# Reading an antibody interface with an Alteromonadales orphan protein

The target is an orphan protein from Alteromonadales, possibly a single domain of it: MNLLVSEKCASELKKDNSKITLYEVSQLLQTLEPKTFKSRPDVKKVQDSEQEIYVLKYKSMRMFFTFSKDEDLVLMSTSYN

The starting binder is an antibody Fv: VH: EVQLQESGAELMKPGASVKISCKATGYPVKYNAMEWIKQRPGHSLEWIGEILPVFDMIYYNEKVKGKVTFTADASSNTAYMQLSSLTSEDSAVYYCARNQWSKGYWGQGTTLTVSS VL: DIELTQSPATLSVTPGDSVSLSCRASQSVGNNLHWYQQKSHESPRLLIKYASQSVSGIPSRFSGSGSGTDFTLSINSVETEDFGVYFCQQKKTPQSTFGGGTKLDIK

Co-folded model of the target and the binder:
Amino acid sequence: MNLLVSEKCASELKKDNSKITLYEVSQLLQTLEPKTFKSRPDVKKVQDSEQEIYVLKYKSMRMFFTFSKDEDLVLMSTSYN
Amino acid sequence: EVQLQESGAELMKPGASVKISCKATGYPVKYNAMEWIKQRPGHSLEWIGEILPVFDMIYYNEKVKGKVTFTADASSNTAYMQLSSLTSEDSAVYYCARNQWSKGYWGQGTTLTVSS
Amino acid sequence: DIELTQSPATLSVTPGDSVSLSCRASQSVGNNLHWYQQKSHESPRLLIKYASQSVSGIPSRFSGSGSGTDFTLSINSVETEDFGVYFCQQKKTPQSTFGGGTKLDIK
């Protein structure tokens, strides 16, 4: 299993001056497992998407992700509330 | 099928600099954190630092700040650690490692010998 | 720096014994504590992540427990291939540290 990050998402995370550090983000992403992530209370499926896209909620941040056929974690975008 | 291949053993003089490489296959170095670990003969593992290139996230052990520089080259899929101002205390085996996710991967180790 | 103290320094056992190895942190690391095995003349390998989570390809006789400051690696029914040195690592802070190690020897 590998992490893949879109260029857009990487740029958003590097520019962000939120209360959430890049170290926290990197550690949080490492807790996602392809076989168990759906049962997590902090993970929800994005409704009405063509792909199986999920959102991980952490403090004020939402991270949109999916797992590829090869079980690679794909981080697609981030947003803040 | 992830593999980390480190550069060969180095014999260096005090005061010199050395650059150890860690070539990854089976995953992109750009998107995955790489740790560097030192082990002197008969000693514990010593954490040197971590690089996650996509975020420009680089952390060094405070004890080695100023001695060590991490870089990574996405086109060759290779991470590098440079050690400067070598002393005999730098004689050790140096590992690169990816311990993220479901499985950990370690390079075979690079033996550095610093002698006068 | 968060200091990790491993005990005992050496543990001598007979194959088939069950053993527990201790790692104590100088301050809380939550569950961000990981265990590694290093056999003679080999690179270390990851055994347990996040205190108690299994790692792909690691025998089920290895298990981890604890949180905060006190952690235990358990090996149920030690096998001959299990002899070597065991290290803990914390990654709670960007300044990661390793413990001093516990050597598991044949009695």
């Amino acid at each position: 299993m590998n992490l893949l990050v879109s260029e857009k998402c990487a740029s958003e995370l590097k520019k962000d001056n939120s209360k959430i550090t890049l170290y926290e983000v990197s550690q949080l992403l490492q807790t996602l497992e392809p076989k168990t992530f759906k049962s997590r209370p902090d993970v929800k499926k994005v409704q009405d998407s063509e792909q199986e896209i999920y959102v991980l909620k952490y403090k004020s941040m939402r991270m949109f992700f999916t797992f590829s056929k090869d079980e690679d974690l794909v981080l697609m975008s981030t947003s803040y509330n | 099928e992830v593999q980390l291949q480190e550069s060969g053993a180095e014999l260096m003089k005090p005061g010199a600099s050395v650059k150890i490489s860690c070539k990854a296959t089976g995953y992109p170095v750009k998107y995955n954190a790489m740790e560097w670990i030192k082990q002197r003969p008969g000693h514990s593992l010593e954490w040197i630092g971590e690089i996650l290139p996509v975020f420009d996230m680089i952390y060094y052990n405070e004890k080695v700040k100023g001695k060590v520089t991490f870089t990574a080259d996405a086109s060759s899929n290779t991470a590098y650690m440079q050690l400067s101002s070598l002393t005999s205390e730098d004689s050790a085996v140096y590992y690169c490692a990816r311990n993220q996710w479901s499985k950990g991967y370690w390079g075979q180790g690079t033996t550095l010998t610093v002698s006068s | 720096d968060i200091e990790l103290t491993q005990s005992p320094a050496t543990l001598s056992v007979t194959p088939g014994d069950s053993v527990s190895l201790s790692c104590r942190a100088s301050q809380s690391v939550g569950n961000n504590l990981h265990w590694y095995q290093q056999k003679s003349h080999e690179s270390p390998r990851l055994l347990i992540k996040y205190a108690s989570q299994s790692v792909s390809g690691i025998p089920s006789r290895f298990s981890g427990s604890g949180s905060g400051t006190d952690f235990t690696l358990s090996i149920n029914s030690v096998e001959t291939e299990d002899f070597g040195v065991y290290f803990c690592q914390q990654k709670k802070t960007p300044q990661s540290t390793f413990g001093g190690g516990t050597k598991l020897d044949i009695k």

Residues are numbered sequentially along each chain, with binder positions marked VH or VL. All structures and binding effects described here come from computation, and none has been measured.

The site combines the target's N-terminal segment, M1 to V5, with helical residues A10, L13 and K14 and a helical stretch from L22 to T31. Target L32, E33 and L73 complete it. In the starting model, VH CDR-H1 follows the N-terminal segment, CDR-H2 meets the helices, and CDR-H3 reaches target M1, L3 and Q30. VL contacts target Y23, Q27, T31 and E33.

Each variant is compared with the working design, the best so far, which is initially the starting Fv.

## 1. VH Y31F

The predicted effect of VH Y31F is neutral, so tyrosine stays. Either ring packs against target L4 and V5 from CDR-H1. Phenylalanine lacks only the hydroxyl, which suggests that this group contributes little here.

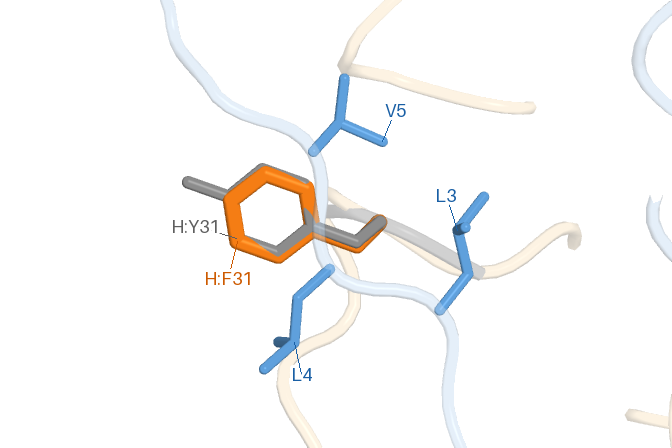
VH Y31F beside target L3, L4 and V5, with the old side chain gray, the new one orange and target residues blue. The close-ups each come from a single predicted structure, whose polar contacts are dashed; only those that persist from model to model count as bonds in the text.

## 2. VH Y59K

VH Y59K has a negative predicted effect and is dropped. The CDR-H2 tyrosine rests against target Y23, whereas the lysine variant yields no reliable binding geometry. A flexible, charged chain is probably a poor replacement for a flat aromatic surface.

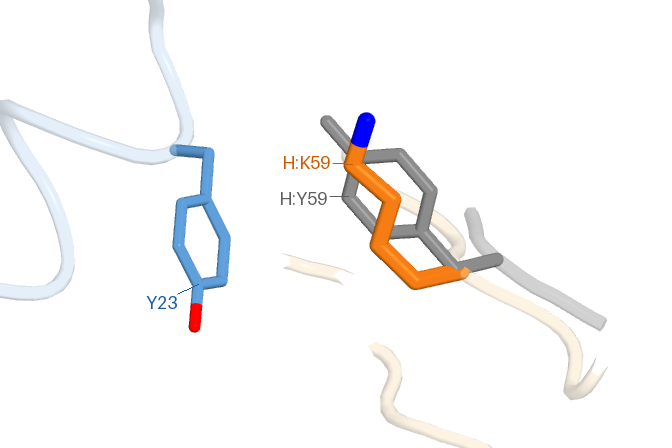
VH Y59K near target Y23.

## 3. VL G30S

For VL G30S, the predicted effect is neutral, and glycine remains. Neither residue makes a consistent target contact from this CDR-L1 position, so the added hydroxyl has no evident partner.

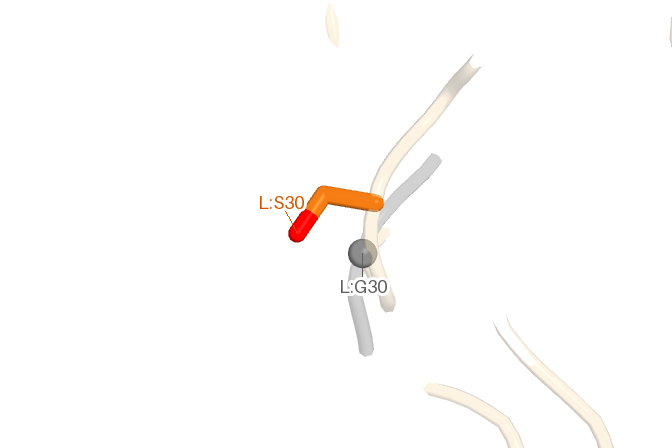
VL G30S, with no target residue close enough to draw.

## 4. VH Y27H

Substituting VH Y27H gives a neutral predicted effect, leaving the working design unchanged. Tyrosine packs against target N2. Histidine keeps that contact and also reaches target M1, hydrogen bonding to its backbone.

Nearby, VH N32 trades its bond to the target L3 backbone for one to N2, VH Y31 leaves target L4, and VH R98 loses its bond to the target M1 backbone. The gains and losses plausibly cancel.

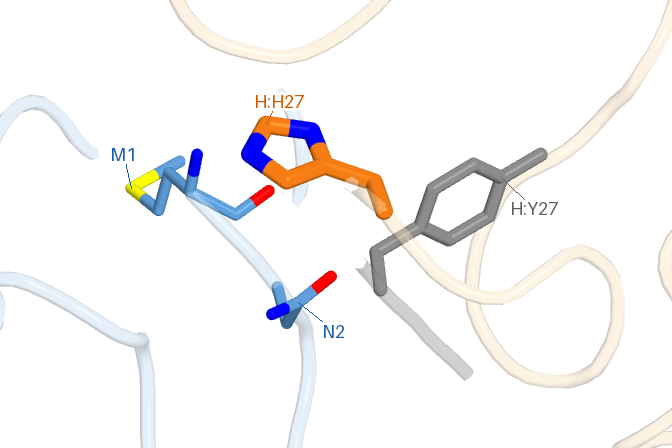
VH Y27H beside target M1 and N2.

## 5. VH P28G

With VH P28G the predicted effect is positive, and this variant becomes the working design. The CDR-H1 proline only grazes target N2 and L4, while glycine forms a backbone hydrogen bond to N2. Removing the proline ring frees a backbone NH and allows more conformations, which may help the loop fit.

VH Y31 now packs on target N2 and pairs backbone to backbone with L3, and VH N32 bonds to the target M1 backbone. In exchange, VH Y31 leaves target V5, VH N32 releases the target L3 backbone, and VH R98 loses its bond to target N2.

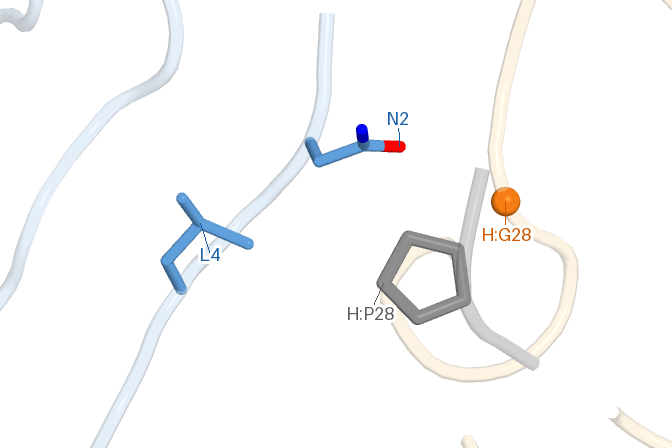
VH P28G beside target N2 and L4.

## 6. VL K91T

The predicted effect of VL K91T is strongly negative, so lysine is kept. Threonine preserves this CDR-L3 position's backbone bond to target Y23 and adds a hydrogen bond to Q27. VH D56 and W101 also gain contacts, with target K14 and the M1 backbone respectively.

However, VH Y31 and N32 lose the contacts they gained with glycine at VH 28. Shortening the side chain may shift how the whole Fv sits, at a cost that a local hydrogen bond does not repay.

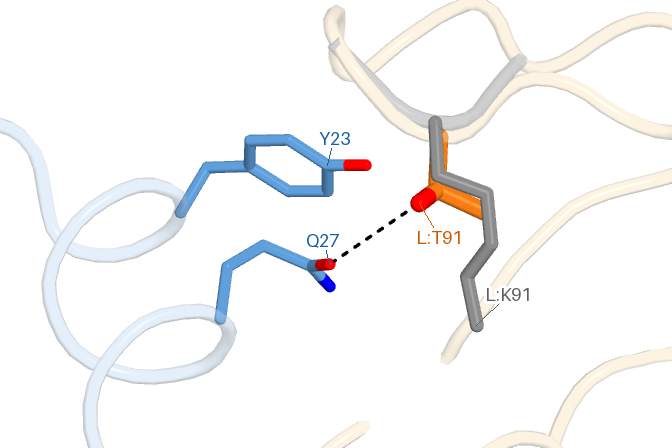
VL K91T beside target Y23 and Q27.

## 7. VL P94M

VL P94M produces a strongly negative predicted effect and is set aside. The compact CDR-L3 proline lies against target Y23, but with methionine the complex cannot be modelled with confidence. The longer side chain may not fit there.

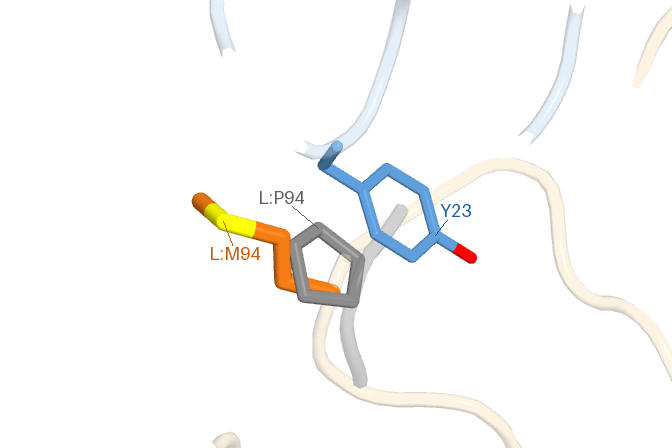
VL P94M near target Y23.

## 8. VH Y27H

On the design carrying VH G28, VH Y27H has a strongly negative predicted effect and is not adopted. Tyrosine now only brushes target M1 and N2, and histidine packs on N2. Yet VH Y31 loses its packing on target N2 and its backbone pairing with L3, while VH N32 loses the target M1 backbone.

The same substitution was neutral beside proline. Histidine appears to disturb the loop arrangement that glycine permits, so a result need not survive a change next door.

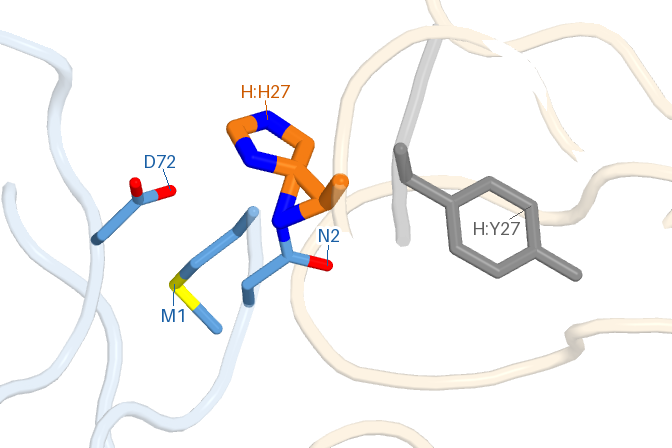
VH Y27H with target M1, N2 and D72.

## 9. VH Y59F

The predicted effect is negative for VH Y59F, and tyrosine stays. Phenylalanine still packs on target Y23. Elsewhere, VH Y31 and F55 gain contact with target V5 and K14 respectively, but VH G28 loses its bond to target N2, and VH Y31 loses N2 and the L3 backbone pairing.

An aromatic ring alone seems insufficient, although the contacts do not show what the hydroxyl does.

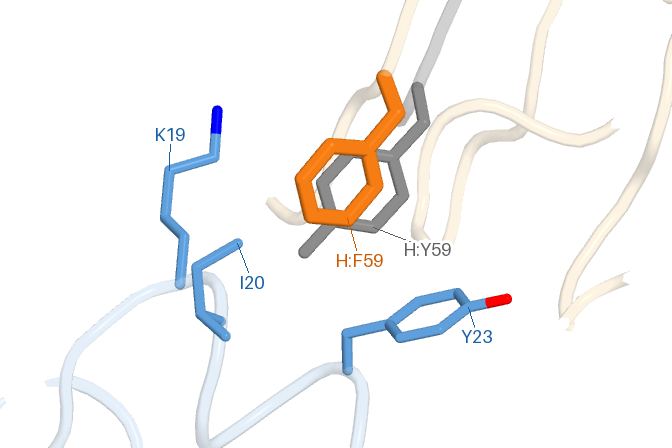
VH Y59F with target K19, I20 and Y23.

## 10. VH F55L

For VH F55L the predicted effect is positive, and leucine joins the working design. The CDR-H2 phenylalanine spreads across target L3, V5, A10, L13, L22 and S26, whereas leucine packs on just A10 and L22. A smaller, branched hydrophobe may settle into this largely nonpolar patch with less strain. Touching more residues does not guarantee a better fit.

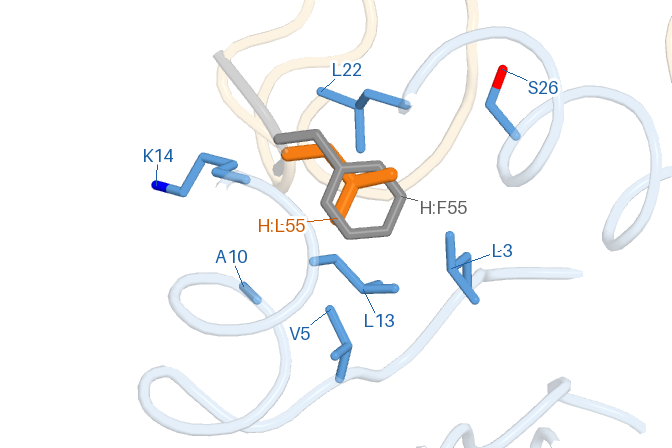
VH F55L among target L3, V5, A10, L13, K14, L22 and S26.

## 11. VL K91R

VL K91R is neutral in its predicted effect, so lysine remains. The backbone bond to target Y23 persists, and VH Q100 gains a hydrogen bond to target Q30. Arginine shares the length and charge of lysine, which may be why it is tolerated where threonine is not.

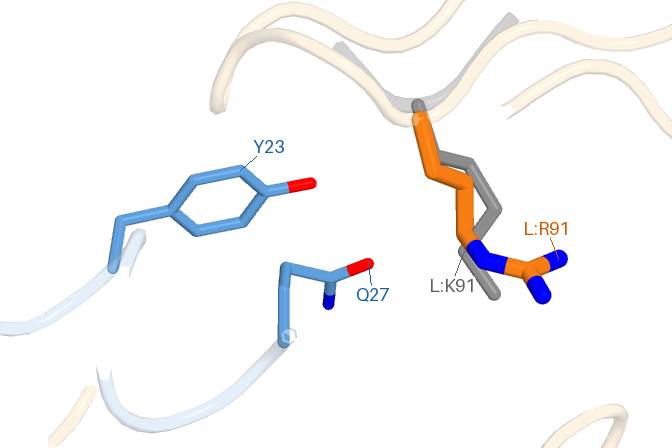
VL K91R beside target Y23 and Q27.

## 12. VH W101T

A negative predicted effect follows from VH W101T, and tryptophan is retained. Its broad ring extends from CDR-H3 to pack against target M1, L29, Q30 and L73. Threonine only skims target Q30 and E33, and VH N32 loses its bond to the target M1 backbone. The small side chain probably leaves a hydrophobic surface uncovered.

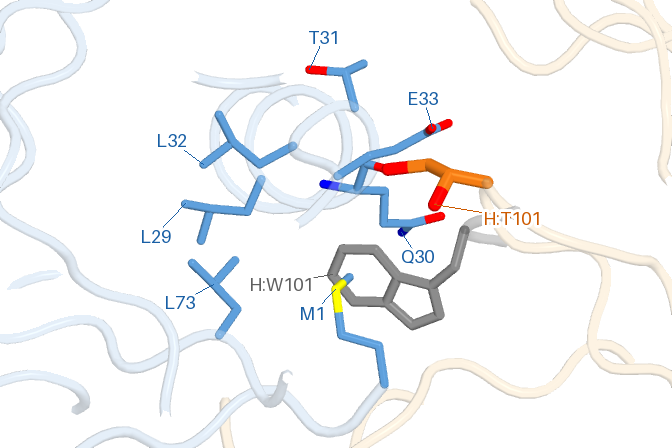
VH W101T with target M1, L29, Q30, E33 and L73.

## 13. VH S102G

The predicted effect of VH S102G is neutral, and serine stays. Both residues make only marginal contact with target E33, so this CDR-H3 side chain seems to contribute little.

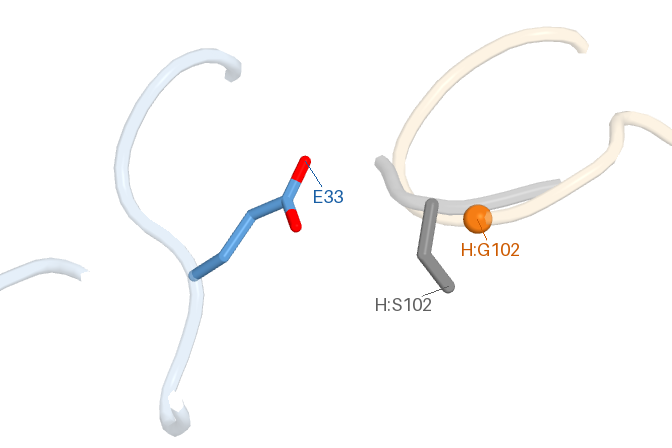
VH S102G near target E33.

## 14. VL P94A

VL P94A has a neutral predicted effect and is not carried forward. Alanine packs on target Y23, as proline does. Taken with the methionine result, this suggests that compactness matters more than the proline ring itself.

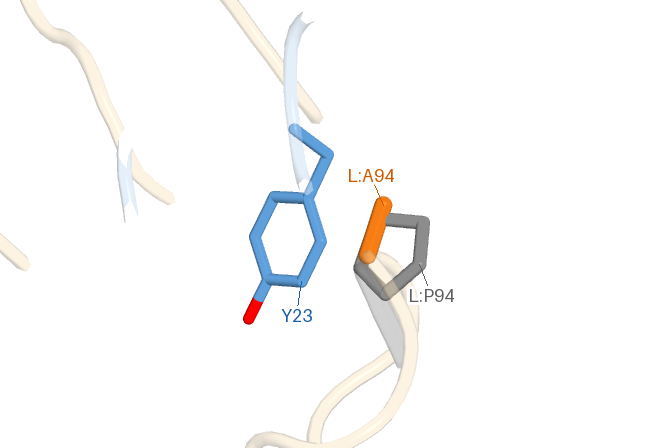
VL P94A beside target Y23.

## 15. VH L55Q

With VH L55Q, the predicted effect is strongly negative, so leucine remains. Leucine packs on target A10 and L22, while the glutamine variant has no dependable modelled arrangement. Burying an amide in this nonpolar patch would likely cost hydration without supplying hydrogen-bond partners.

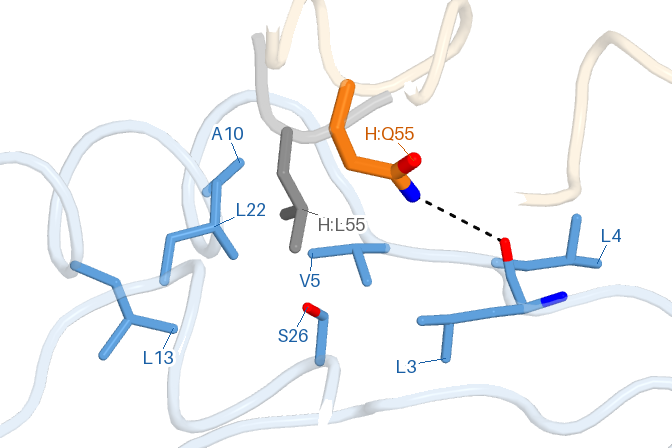
VH L55Q with target L3, V5, A10, L13, L22 and S26.

## 16. VH Y27I

VH Y27I has a positive predicted effect and enters the working design. Tyrosine grazes target N2, and isoleucine only lightly touches M1 and N2, so direct contact explains little.

Elsewhere, VH V54 gains packing on target L3 and VH D56 on target K14. VH W101 swaps packing on target L29 for a hydrogen bond to its backbone. Isoleucine may help indirectly, by changing how CDR-H1 and its neighbouring loops sit.

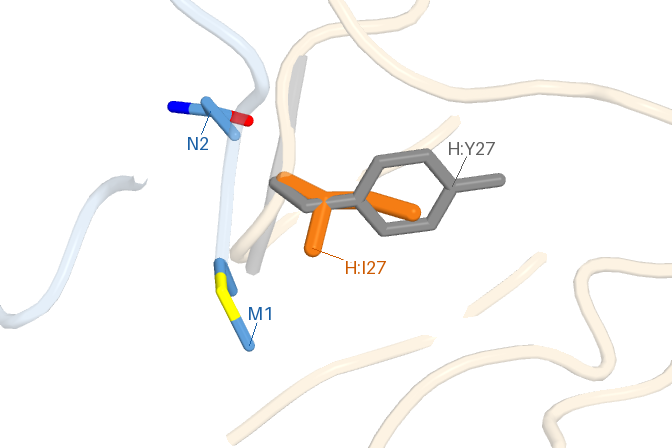
VH Y27I beside target M1 and N2.

## 17. VH S102G

With VH I27 in place, the predicted effect of VH S102G is again neutral, and serine is kept. Glycine now makes a backbone hydrogen bond to target E33, which serine hardly contacts. Competition from water or added loop flexibility could offset that bond.

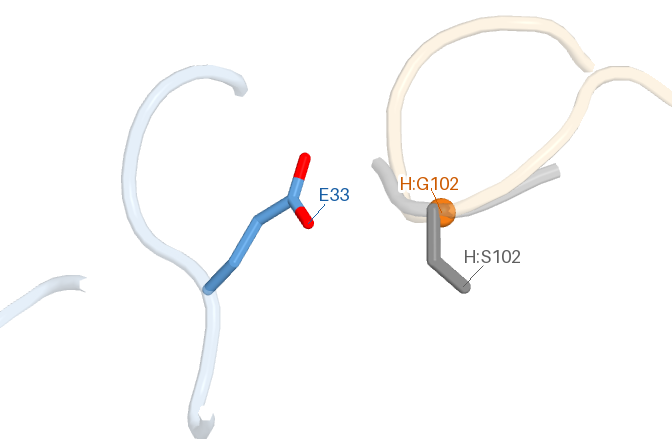
VH S102G beside target E33.

## 18. VL K91R

On this background, VL K91R also gives a neutral predicted effect, and lysine stays. The backbone bond to target Y23 holds, and VH Q100 again bonds to target Q30. Against that, VH V54 loses packing on target V5, VH D56 loses packing on target K14, and VH R98 releases the target M1 backbone. The exchange appears roughly even.

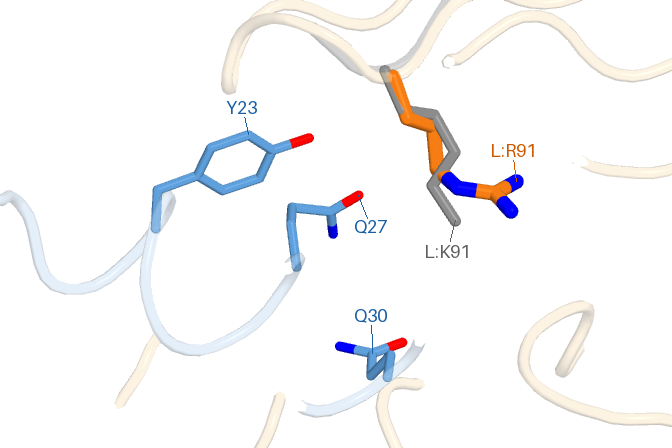
VL K91R with target Y23, Q27 and Q30.

## The resulting design

The best design carries VH Y27I, P28G and F55L, with VL unchanged: VH: EVQLQESGAELMKPGASVKISCKATGIGVKYNAMEWIKQRPGHSLEWIGEILPVLDMIYYNEKVKGKVTFTADASSNTAYMQLSSLTSEDSAVYYCARNQWSKGYWGQGTTLTVSS VL: DIELTQSPATLSVTPGDSVSLSCRASQSVGNNLHWYQQKSHESPRLLIKYASQSVSGIPSRFSGSGSGTDFTLSINSVETEDFGVYFCQQKKTPQSTFGGGTKLDIK

Its predicted binding is far better than that of the starting Fv, and its interface is modelled with confidence.

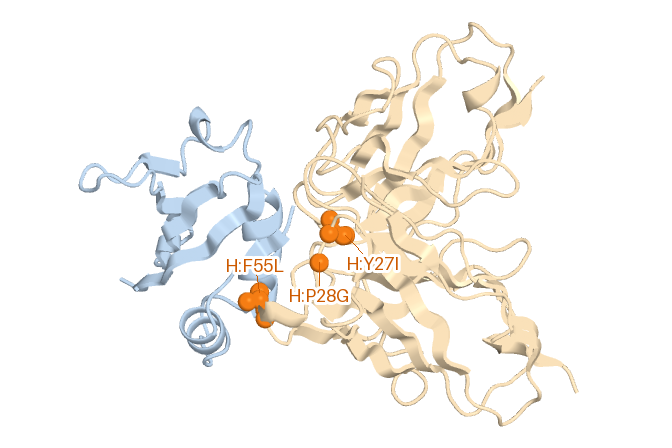
The whole final complex, with the target pale blue, the binder pale orange and side chains that differ from the start as orange spheres.

## What this target wants from a binder

Along the target's N-terminal segment, the predictions favor a closely fitted CDR-H1. VH G28 bonds to target N2, VH Y31 pairs with the L3 backbone, and VH N32 bonds to M1 and N2. Beside that glycine, isoleucine is preferred at VH 27.

Hydrophobic contacts need the appropriate size: leucine at VH 55 against target A10 and L22, and tryptophan at VH 101 against M1, L3 and Q30. Around target Y23, the predictions favor tyrosine at VH 59, a compact residue at VL 94 and a long, basic side chain at VL 91. The modelled salt bridges from VH D56 to target K14 and VL K49 to target E33 persist, though neither binder position was varied.

The predictions argue against glutamine at VH 55, histidine at VH 27 beside G28, lysine or phenylalanine at VH 59, methionine at VL 94, and threonine at VH 101 or VL 91. They favor preserving the fit of the whole interface over adding an isolated hydrogen bond.